Target, an SRPBCC family protein from Halorhabdus: MFTHEASICVGVPPGTGFAFLADPRNQVKITPGLVAVSATPPEDGFATRYQYELAGVTLSGQLTDSLRRPPTRLVRSLSGALDGTVRYRLTATGNGTRITCAMAIRVPRAVLNAVPTAVVETRVEQEVTATLSTLQSYLEH

Starting antibody Fv, each chain numbered sequentially: VH: QVQLQQPGAELVKPGASVRLSCKASGYDLTLDSAYWVRQRPGQGLQSIGGIVSLNNYTNFNERFKTKATLTVDKSSSIAYLQLNSLTSEDSAVYYCTRLSIDYSGSIDFYWGQGTLVTVSA VL: DIQMTQTTSSLSASLGDRVTISCRASQDIDNDLNWYQQKPDGTVKLLIYYASKLQSGVSSRFSGSGSGTDYSLTIKNLEQEDIATYFCQQFYSPPYTFGGGTKLEIK

Predicted starting complex, target first:
């Protein structure tokens, strides 16, 4: 299990941040390695196909929202080649919102055969950091 | 769908160097890895090595450690194999490949169409 | 580097036959082994991964077996389209090395 958590402050209310994140097409815009295909109409969640690059391996699967609690919590689950979650928590501040992103993934054996675990750890850290910094850019512009 | 695009052929002189390209296309993905394989006429497949550009991680088949250099230009999504001090024994088809794992856990290696390198005076 | 050995370089068989192609690794590779088919035009296709798992879209006439250092590809009910060279590849540790290949001819 590879994990990383980080936070960023944005100058918008939690509801604005949540609305942006709730659309999985926006997740694709902010997460550098993530590619989504057209969404399946969801009953209880939001499902989309993903193609994800991790440490030089292309991974495919399904991304589903396993928790939506507007405006404060959103959890995305990854299944298929990856097994894991991307969790968002949005906390109101005096002038905006603190957004925390936590990624937790298990990777296939073939990834661990291909690269050292330190390469995967660095990639996960970079993914969370890039996601938050790009999210801030979209929300504040 | 990722597709790996390679030029069809390169003609080079003995003693020269050549840089072979492999470009990912089809989706807006950053290509940061490639695994390179060569096949001489009438011979089997030989692994050259691979690169994952994060932390400059590379691996080489011992036979190619001094013959080959691997790089990736992330901004253009192009991986490169440079071959040095070419001889006629380096005349071969050079494939780029990429590991993928699908939604069911199946492993595949995407293969480019290969670049035919001919080393001739 | 892990050395992969296919001791049979060519094999001749009749349509409808069953053939077995062997591959040996220089160390235990824990079933991290692929089988490929290369057609005469140079096209390479993955048949079997993890030693025994059939790739999607590949005929069930192909099967893989083995463990540790010794692996086999079996082709039953040979068809004309099976004329090809068959390679094993380990993906246990980079560089991902190949066996020397086994060329299958029919007749």
């Amino acid at each position: 299990m590879f994990t990383h958590e980080a936070s960023i402050c944005v100058g918008v209310p939690p509801g604005t941040g949540f609305a942006f994140l709730a659309d999985p097409r926006n997740q694709v815009k902010i997460t550098p390695g993530l590619v989504a295909v057209s969404a399946t109409p969801p009953e209880d969640g939001f499902a989309t196909r993903y193609q994800y690059e991790l440490a030089g391996v292309t991974l495919s699967g399904q991304l589903t929202d396993s928790l939506r609690r507007p405006p404060t919590r959103l959890v995305r689950s990854l299944s298929g080649a990856l097994d894991g979650t991307v969790r968002y928590r949005l906390t109101a501040t005096g002038n905006g919102t603190r957004i925390t992103c936590a990624m937790a993934i298990r990777v296939p054996r073939a990834v661990l055969n291909a690269v050292p675990t330190a390469v995967v750890e660095t990639r996960v850290e970079q993914e969370v950091t890039a996601t938050l910094s790009t999210l801030q850019s979209y929300l504040e512009h | 769908q990722v597709q790996l695009q390679q030029p069809g052929a390169e003609l080079v002189k003995p003693g020269a160097s050549v840089r072979l390209s492999c470009k990912a296309s089809g989706y807006d993905l950053t290509l940061d890895s490639a695994y390179w394989v060569r096949q001489r006429p009438g011979q089997g497949l030989q692994s050259i090595g691979g690169i994952v550009s994060l932390n400059n991680y590379t691996n080489f088949n011992e036979r190619f450690k001094t013959k080959a250099t691997l790089t990736v230009d992330k901004s253009s999504s192009i991986a490169y194999l440079q071959l040095n001090s070419l001889t006629s024994e380096d005349s071969a088809v050079y494939y780029c490949t990429r590991l993928s794992i699908d939604y069911s856990g199946s492993i595949d290696f995407y293969w480019g169409q290969g670049t035919l390198v001919t080393v001739s005076a | 580097d892990i050395q992969m050995t296919q001791t049979t370089s060519s094999l001749s068989a009749s349509l409808g036959d069953r053939v077995t192609i062997s591959c040996r690794a220089s160390q235990d590779i824990d079933n991290d082994l692929n089988w490929y088919q290369q057609k005469p035009d140079g096209t390479v296709k993955l048949l079997i991964y993890y030693a025994s798992k059939l790739q999607s879209g590949v005929s069930s006439r192909f099967s893989g077996s083995g463990s540790g250092t010794d692996y086999s590809l079996t082709i039953k009910n040979l068809e004309q389209e099976d004329i090809a060279t068959y390679f094993c590849q380990q993906f246990y540790s980079p560089p991902y090395t190949f066996g020397g290949g086994t060329k299958l001819e029919i007749k």

All structures and effects on binding here were computed, not measured.

## Design 1

Light Y50V was predicted to bind worse than the starting design. This CDR-L2 tyrosine had only grazed target R109 and A110, yet with valine the antibody could not be placed reliably. Such slight contacts did not explain the loss.

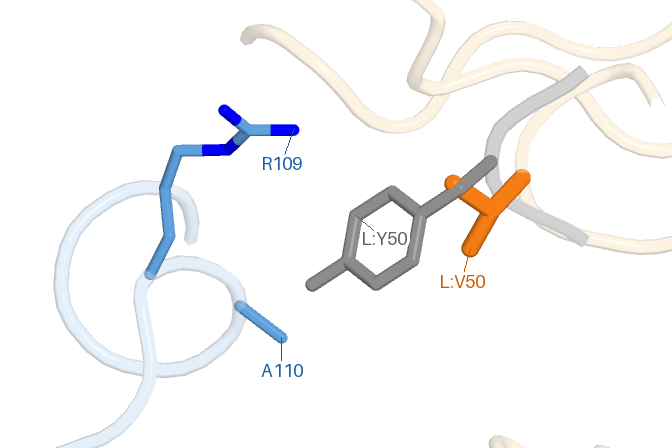
Light Y50V beside target R109 and A110, with the old side chain gray, the new one orange and target residues blue. Dashes in these pictures mark polar contacts in a single prediction; the description keeps to bonds found in a majority of the models.

## Design 2

The variant with heavy L99F and I101M showed far poorer predicted binding. Both CDR-H3 residues had formed backbone hydrogen bonds with a target strand, L99 to T58 and I101 to T58 and S60. L99 had also rested on target V57, and I101 against V57, L59, A81 and P108. The variant had no dependable pose. Both replacements were hydrophobic, suggesting that shape mattered, though either could have been responsible.

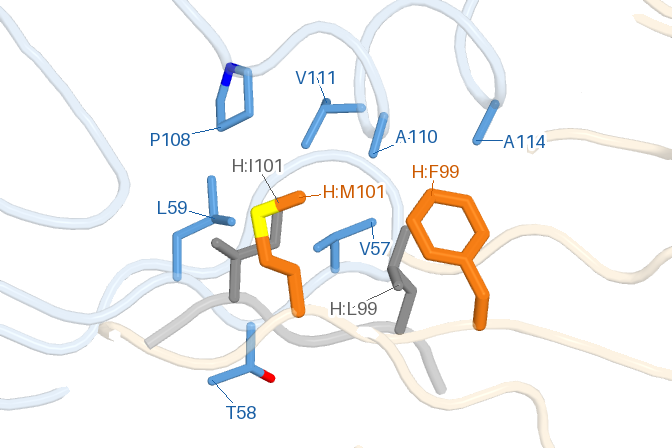
Heavy L99F and I101M near target V57, T58, L59 and P108.

## Design 3

With heavy L29F and R98L installed, the antibody was modelled as a far inferior binder. L29 in CDR-H1 had leaned on target V35, while R98 in CDR-H3 had made a salt bridge to target E53 and a hydrogen bond to T58. The new placement was uncertain. Leucine can make neither polar interaction, a plausible cost that could not be separated from that of L29F.

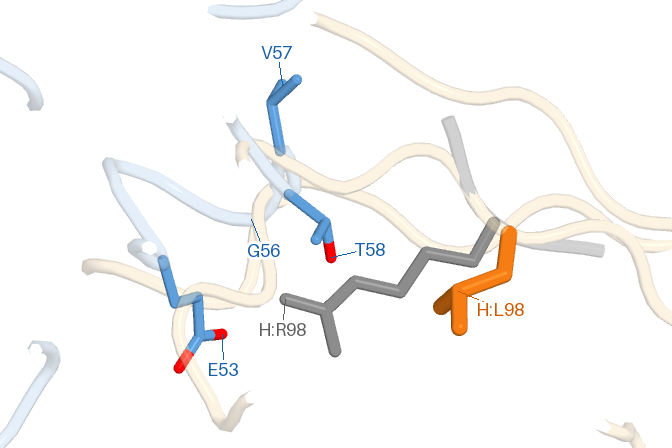
Heavy R98L, laid onto the earlier design's pose, near target E53 and T58.

## Design 4

The heavy Y103E variant was predicted to bind more strongly. In CDR-H3, the tyrosine had lain against target G61, whereas glutamate formed a salt bridge with target R49. Pairing with that positive charge probably explained the gain. This became the best design so far.

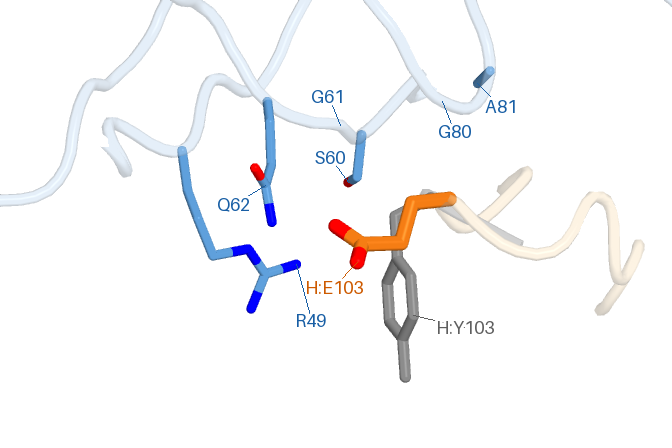
Heavy Y103E near target R49 and G61.

## Design 5

The predicted interaction was essentially unaffected by heavy Y57F. The CDR-H2 tyrosine had sat against target V115 and P116, and phenylalanine only brushed these and A114. The hydroxyl and closer packing apparently added little. The replacement was not kept.

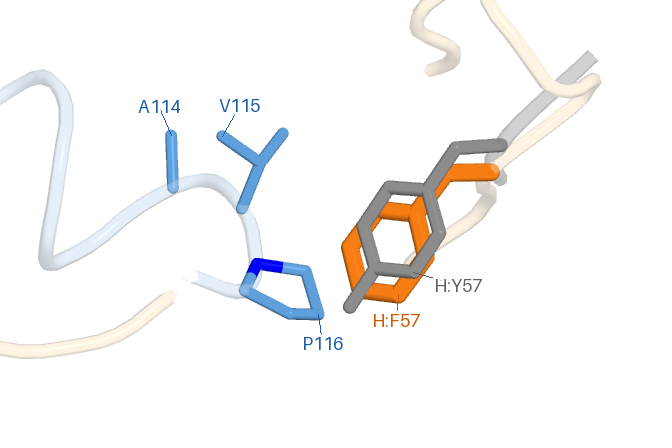
Heavy Y57F beside target A114, V115 and P116.

## Design 6

For heavy D102E with E103L, the computational call was far worse. D102 in CDR-H3 had made only glancing contact with target S60 and A81, while E103 had paired with target R49. No clear pose emerged. Leucine could not keep the salt bridge, but the earlier tyrosine had managed without one, so that loss alone seemed an incomplete explanation.

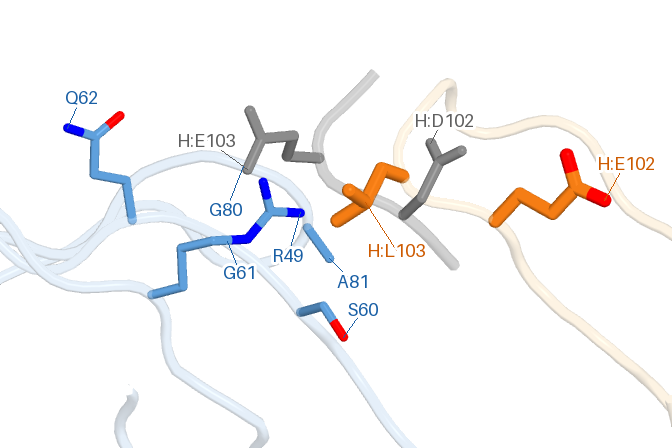
Heavy D102E and E103L near target R49, S60 and A81.

## Design 7

The variant with heavy S33L and R98S showed far poorer computed binding. S33 in CDR-H1 had fitted against target G56, and R98 had engaged target E53 and T58. The complex became uncertain. Leucine may have crowded the G56 loop, and serine lacks arginine's reach and charge, but neither effect was isolated.

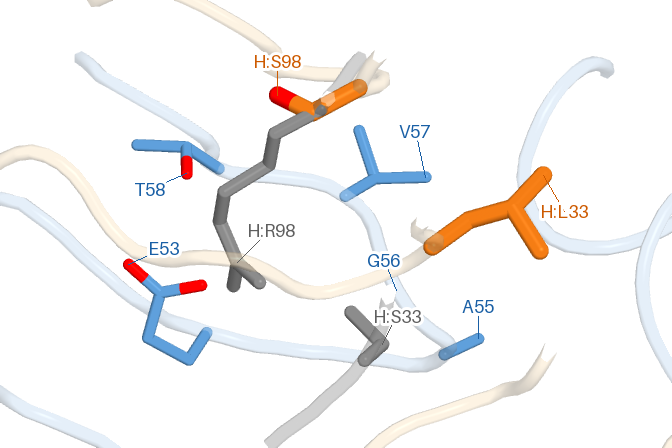
Heavy S33L and R98S, laid onto the earlier design's pose, near target E53, G56 and T58.

## Design 8

With heavy L99S installed, the antibody was predicted to be a far inferior binder. Leucine had covered target V57 while pairing its backbone with T58, and serine left no reliable pose. Since serine has the same backbone groups, the strand pairing probably needed support from a well-fitting hydrophobic side chain.

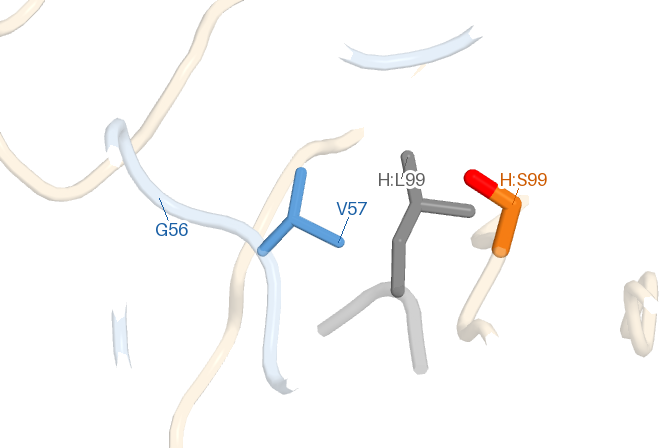
Heavy L99S near target G56 and V57.

## Design 9

The variant with heavy Y57M and light D32Y was expected to bind far less strongly. Heavy Y57 had contacted target V115 and P116. Light D32, in CDR-L1, had made a salt bridge to R109 and a hydrogen bond to N113 on a target helix. The model settled on no clear arrangement. Losing either the acid or the aromatic ring could have contributed.

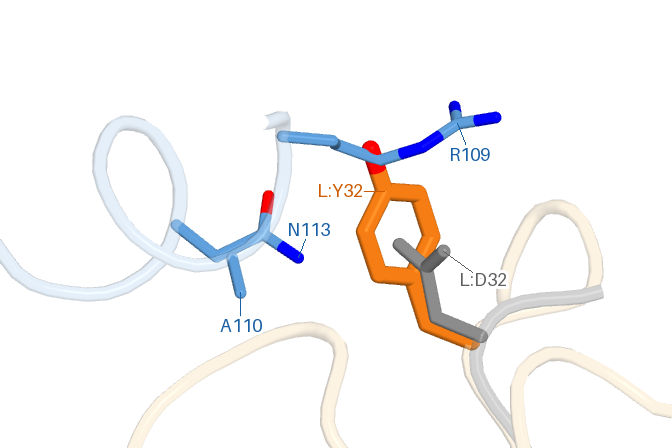
Light D32Y, laid onto the earlier design's pose, near target R109, A110 and N113.

## Design 10

The predicted interaction suffered greatly with heavy I101K. Isoleucine had nestled among target V57, L59, A81 and P108, and the lysine variant could not be positioned with confidence. Burying a charge in that nonpolar patch was probably costly.

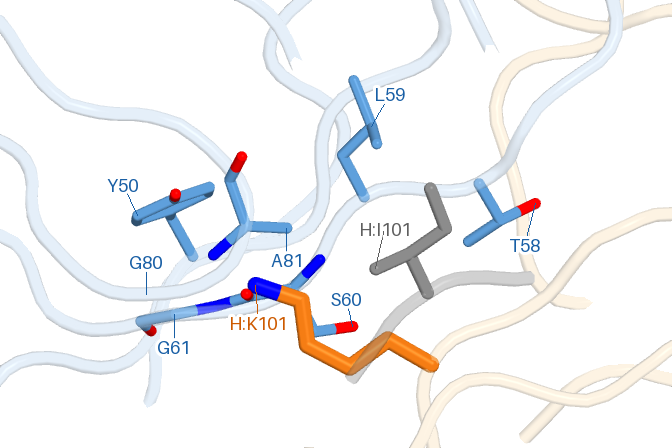
Heavy I101K, laid onto the earlier design's pose, near target L59, S60 and A81.

## Design 11

For heavy R98Q, the computational call was worse. Glutamine kept the hydrogen bond to target T58 but lost the salt bridge to E53. This single replacement suggested that the positive charge mattered, consistent with the paired designs that put leucine or serine here.

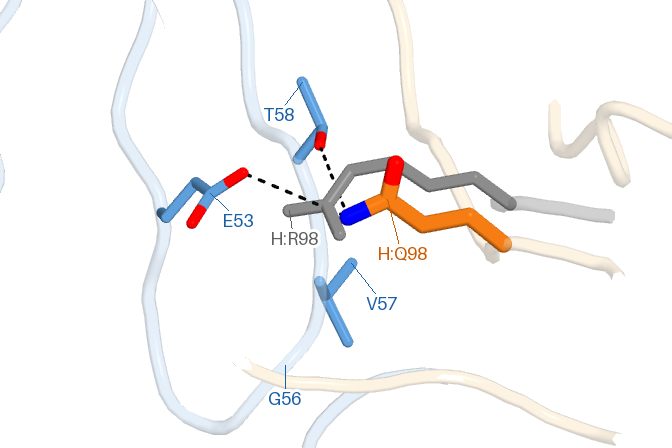
Heavy R98Q near target E53 and T58.

## Design 12

The heavy D28K variant showed better predicted binding. The CDR-H1 aspartate had scarcely reached target V35, whereas lysine hydrogen-bonded to the backbone of target V28 and L34. Its long side chain ends in an amine that can donate to carbonyls, which probably explained the gain. Heavy V52 also picked up contact with target V115. D28K joined Y103E in the best design so far.

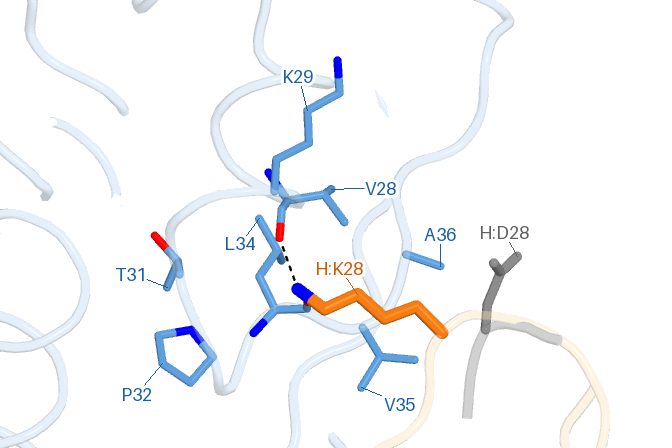
Heavy D28K near target V28, L34 and V35.

## Design 13

With light P94V installed, the antibody was modelled as a superior binder. The CDR-L3 proline had touched target N113 and A114, and valine packed only on A114. Elsewhere, light F91 gained packing on target A110, heavy N55 met target V119, and heavy E103 formed a backbone hydrogen bond with target S60. Heavy S33 lost a hydrogen bond to target G56, and heavy V52 lost its V115 contact. Removing the rigid proline may have let the interface resettle. P94V was carried forward.

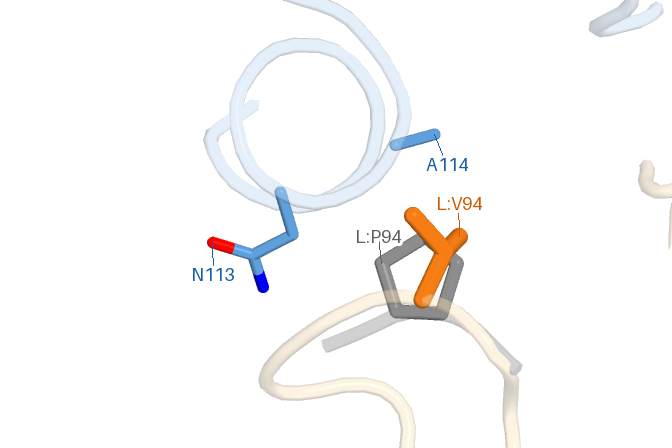
Light P94V beside target N113 and A114.

## Design 14

The variant with heavy S33G and light Y92K was predicted to bind more strongly. Glycine touched target G56 more lightly than serine had, while light position 92, in CDR-L3, stayed on the fringe of target N113. Heavy D32 gained hydrogen bonds to the backbone of target A55 and G56, despite coming near the like-charged E53, and heavy N55 lost contact with target V119. Glycine may have made room for heavy D32, but neither replacement was tested alone. Both were kept.

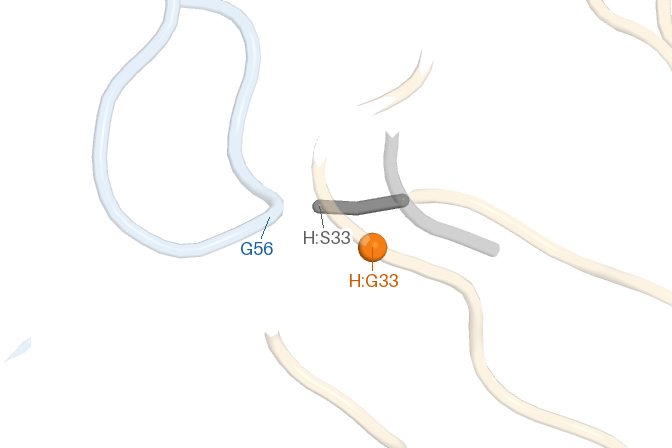
Heavy S33G beside target G56.

## Design 15

The computed interaction suffered badly with heavy S100L and I101T. S100 in CDR-H3 had just skimmed target T58, and I101 had filled the nonpolar patch around target L59. No trustworthy pose remained. Threonine is branched like isoleucine but smaller and polar, so it may have filled the patch poorly, although S100L could also have been responsible.

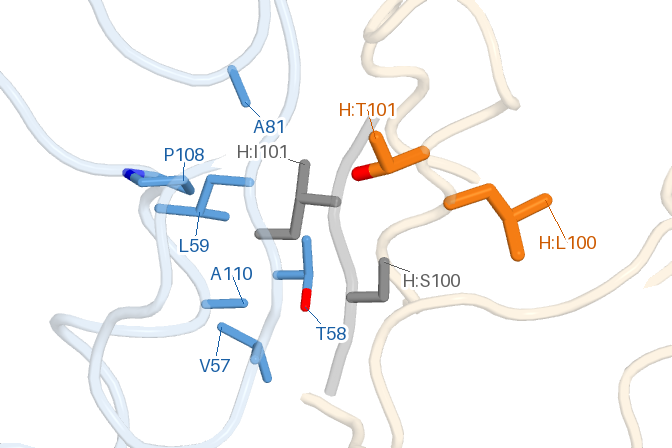
Heavy S100L and I101T near target V57, T58, L59, A81 and P108.

## Design 16

For heavy I107V with light D30S, the computational call was better. In CDR-H3, valine settled against target A110, which isoleucine had hardly touched. In CDR-L1, serine gave up the aspartate's salt bridge and backbone hydrogen bond with target R109, and heavy Y57 lost contact with target V115. Closer packing may have outweighed these losses, but the contacts did not clearly explain the gain or assign it to either replacement. Both entered the best design so far.

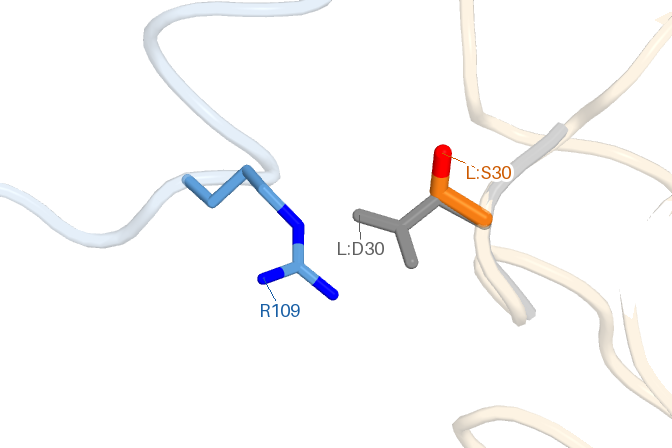
Light D30S beside target R109.

## Design 17

The heavy L29S variant showed roughly unchanged predicted binding. Leucine had packed on target V35, while serine only brushed V35 and E53, so that hydrophobic contact appeared dispensable. The replacement was not kept.

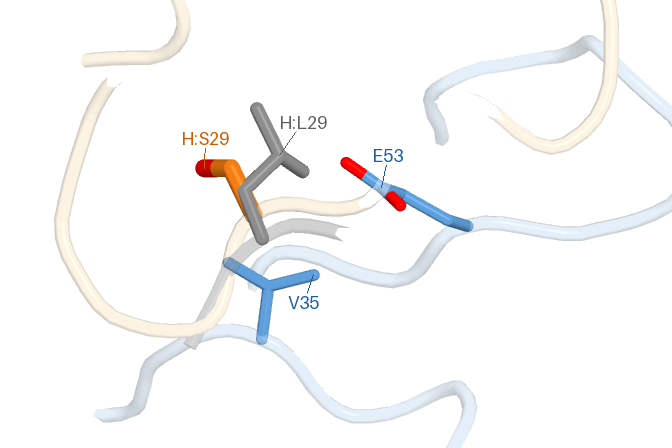
Heavy L29S near target V35 and E53.

## Overall best

Design 16 was the overall best, with far better predicted binding than the start and a confidently modelled interface. It carried heavy D28K, S33G, Y103E and I107V, and light D30S, Y92K and P94V.

Its sequence: VH: QVQLQQPGAELVKPGASVRLSCKASGYKLTLDGAYWVRQRPGQGLQSIGGIVSLNNYTNFNERFKTKATLTVDKSSSIAYLQLNSLTSEDSAVYYCTRLSIDESGSVDFYWGQGTLVTVSA VL: DIQMTQTTSSLSASLGDRVTISCRASQDISNDLNWYQQKPDGTVKLLIYYASKLQSGVSSRFSGSGSGTDYSLTIKNLEQEDIATYFCQQFKSVPYTFGGGTKLEIK

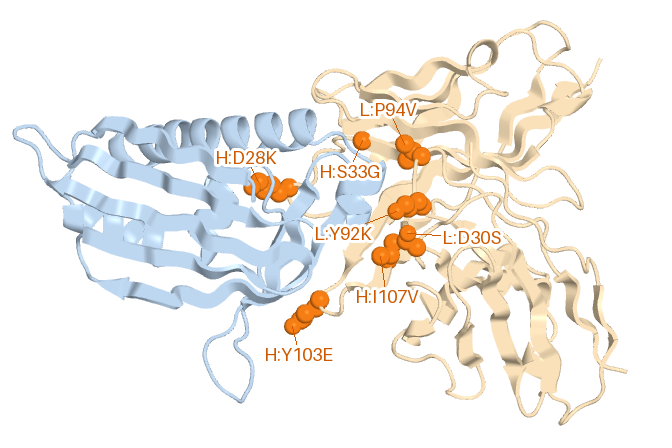
The final complex, with the target pale blue, the antibody pale orange and side chains that differ from the start as orange spheres.

## What the target wanted

The predictions favored a CDR-H3 paired backbone to backbone with target T58 and S60, supported by hydrophobic side chains: heavy L99 on target V57, and heavy I101 among target V57, L59, A81 and P108. Complementary charges flanked this core, with arginine at heavy 98 for target E53 and glutamate at heavy 103 for target R49. Lysine at heavy 28 added hydrogen bonds to the target backbone at V28, T31 and L34.

At the target's R109 to A114 helix, the favored design kept light Y50 and the acidic light D32 against R109, with compact valines at light 94 and heavy 107 on A114 and A110. It also had glycine at heavy 33 beside the target's G56 loop, though that replacement, like heavy I107V, was tested only in a pair. Heavy 29 tolerated serine, and heavy 57 phenylalanine.

The predictions argued against polar or charged side chains at heavy 99 and 101, removing the charge at heavy 98, and shrinking light Y50 to valine. Even a hydrophobic pair of replacements at heavy 99 and 101 fared badly, so leucine and isoleucine remained the best-supported choices there.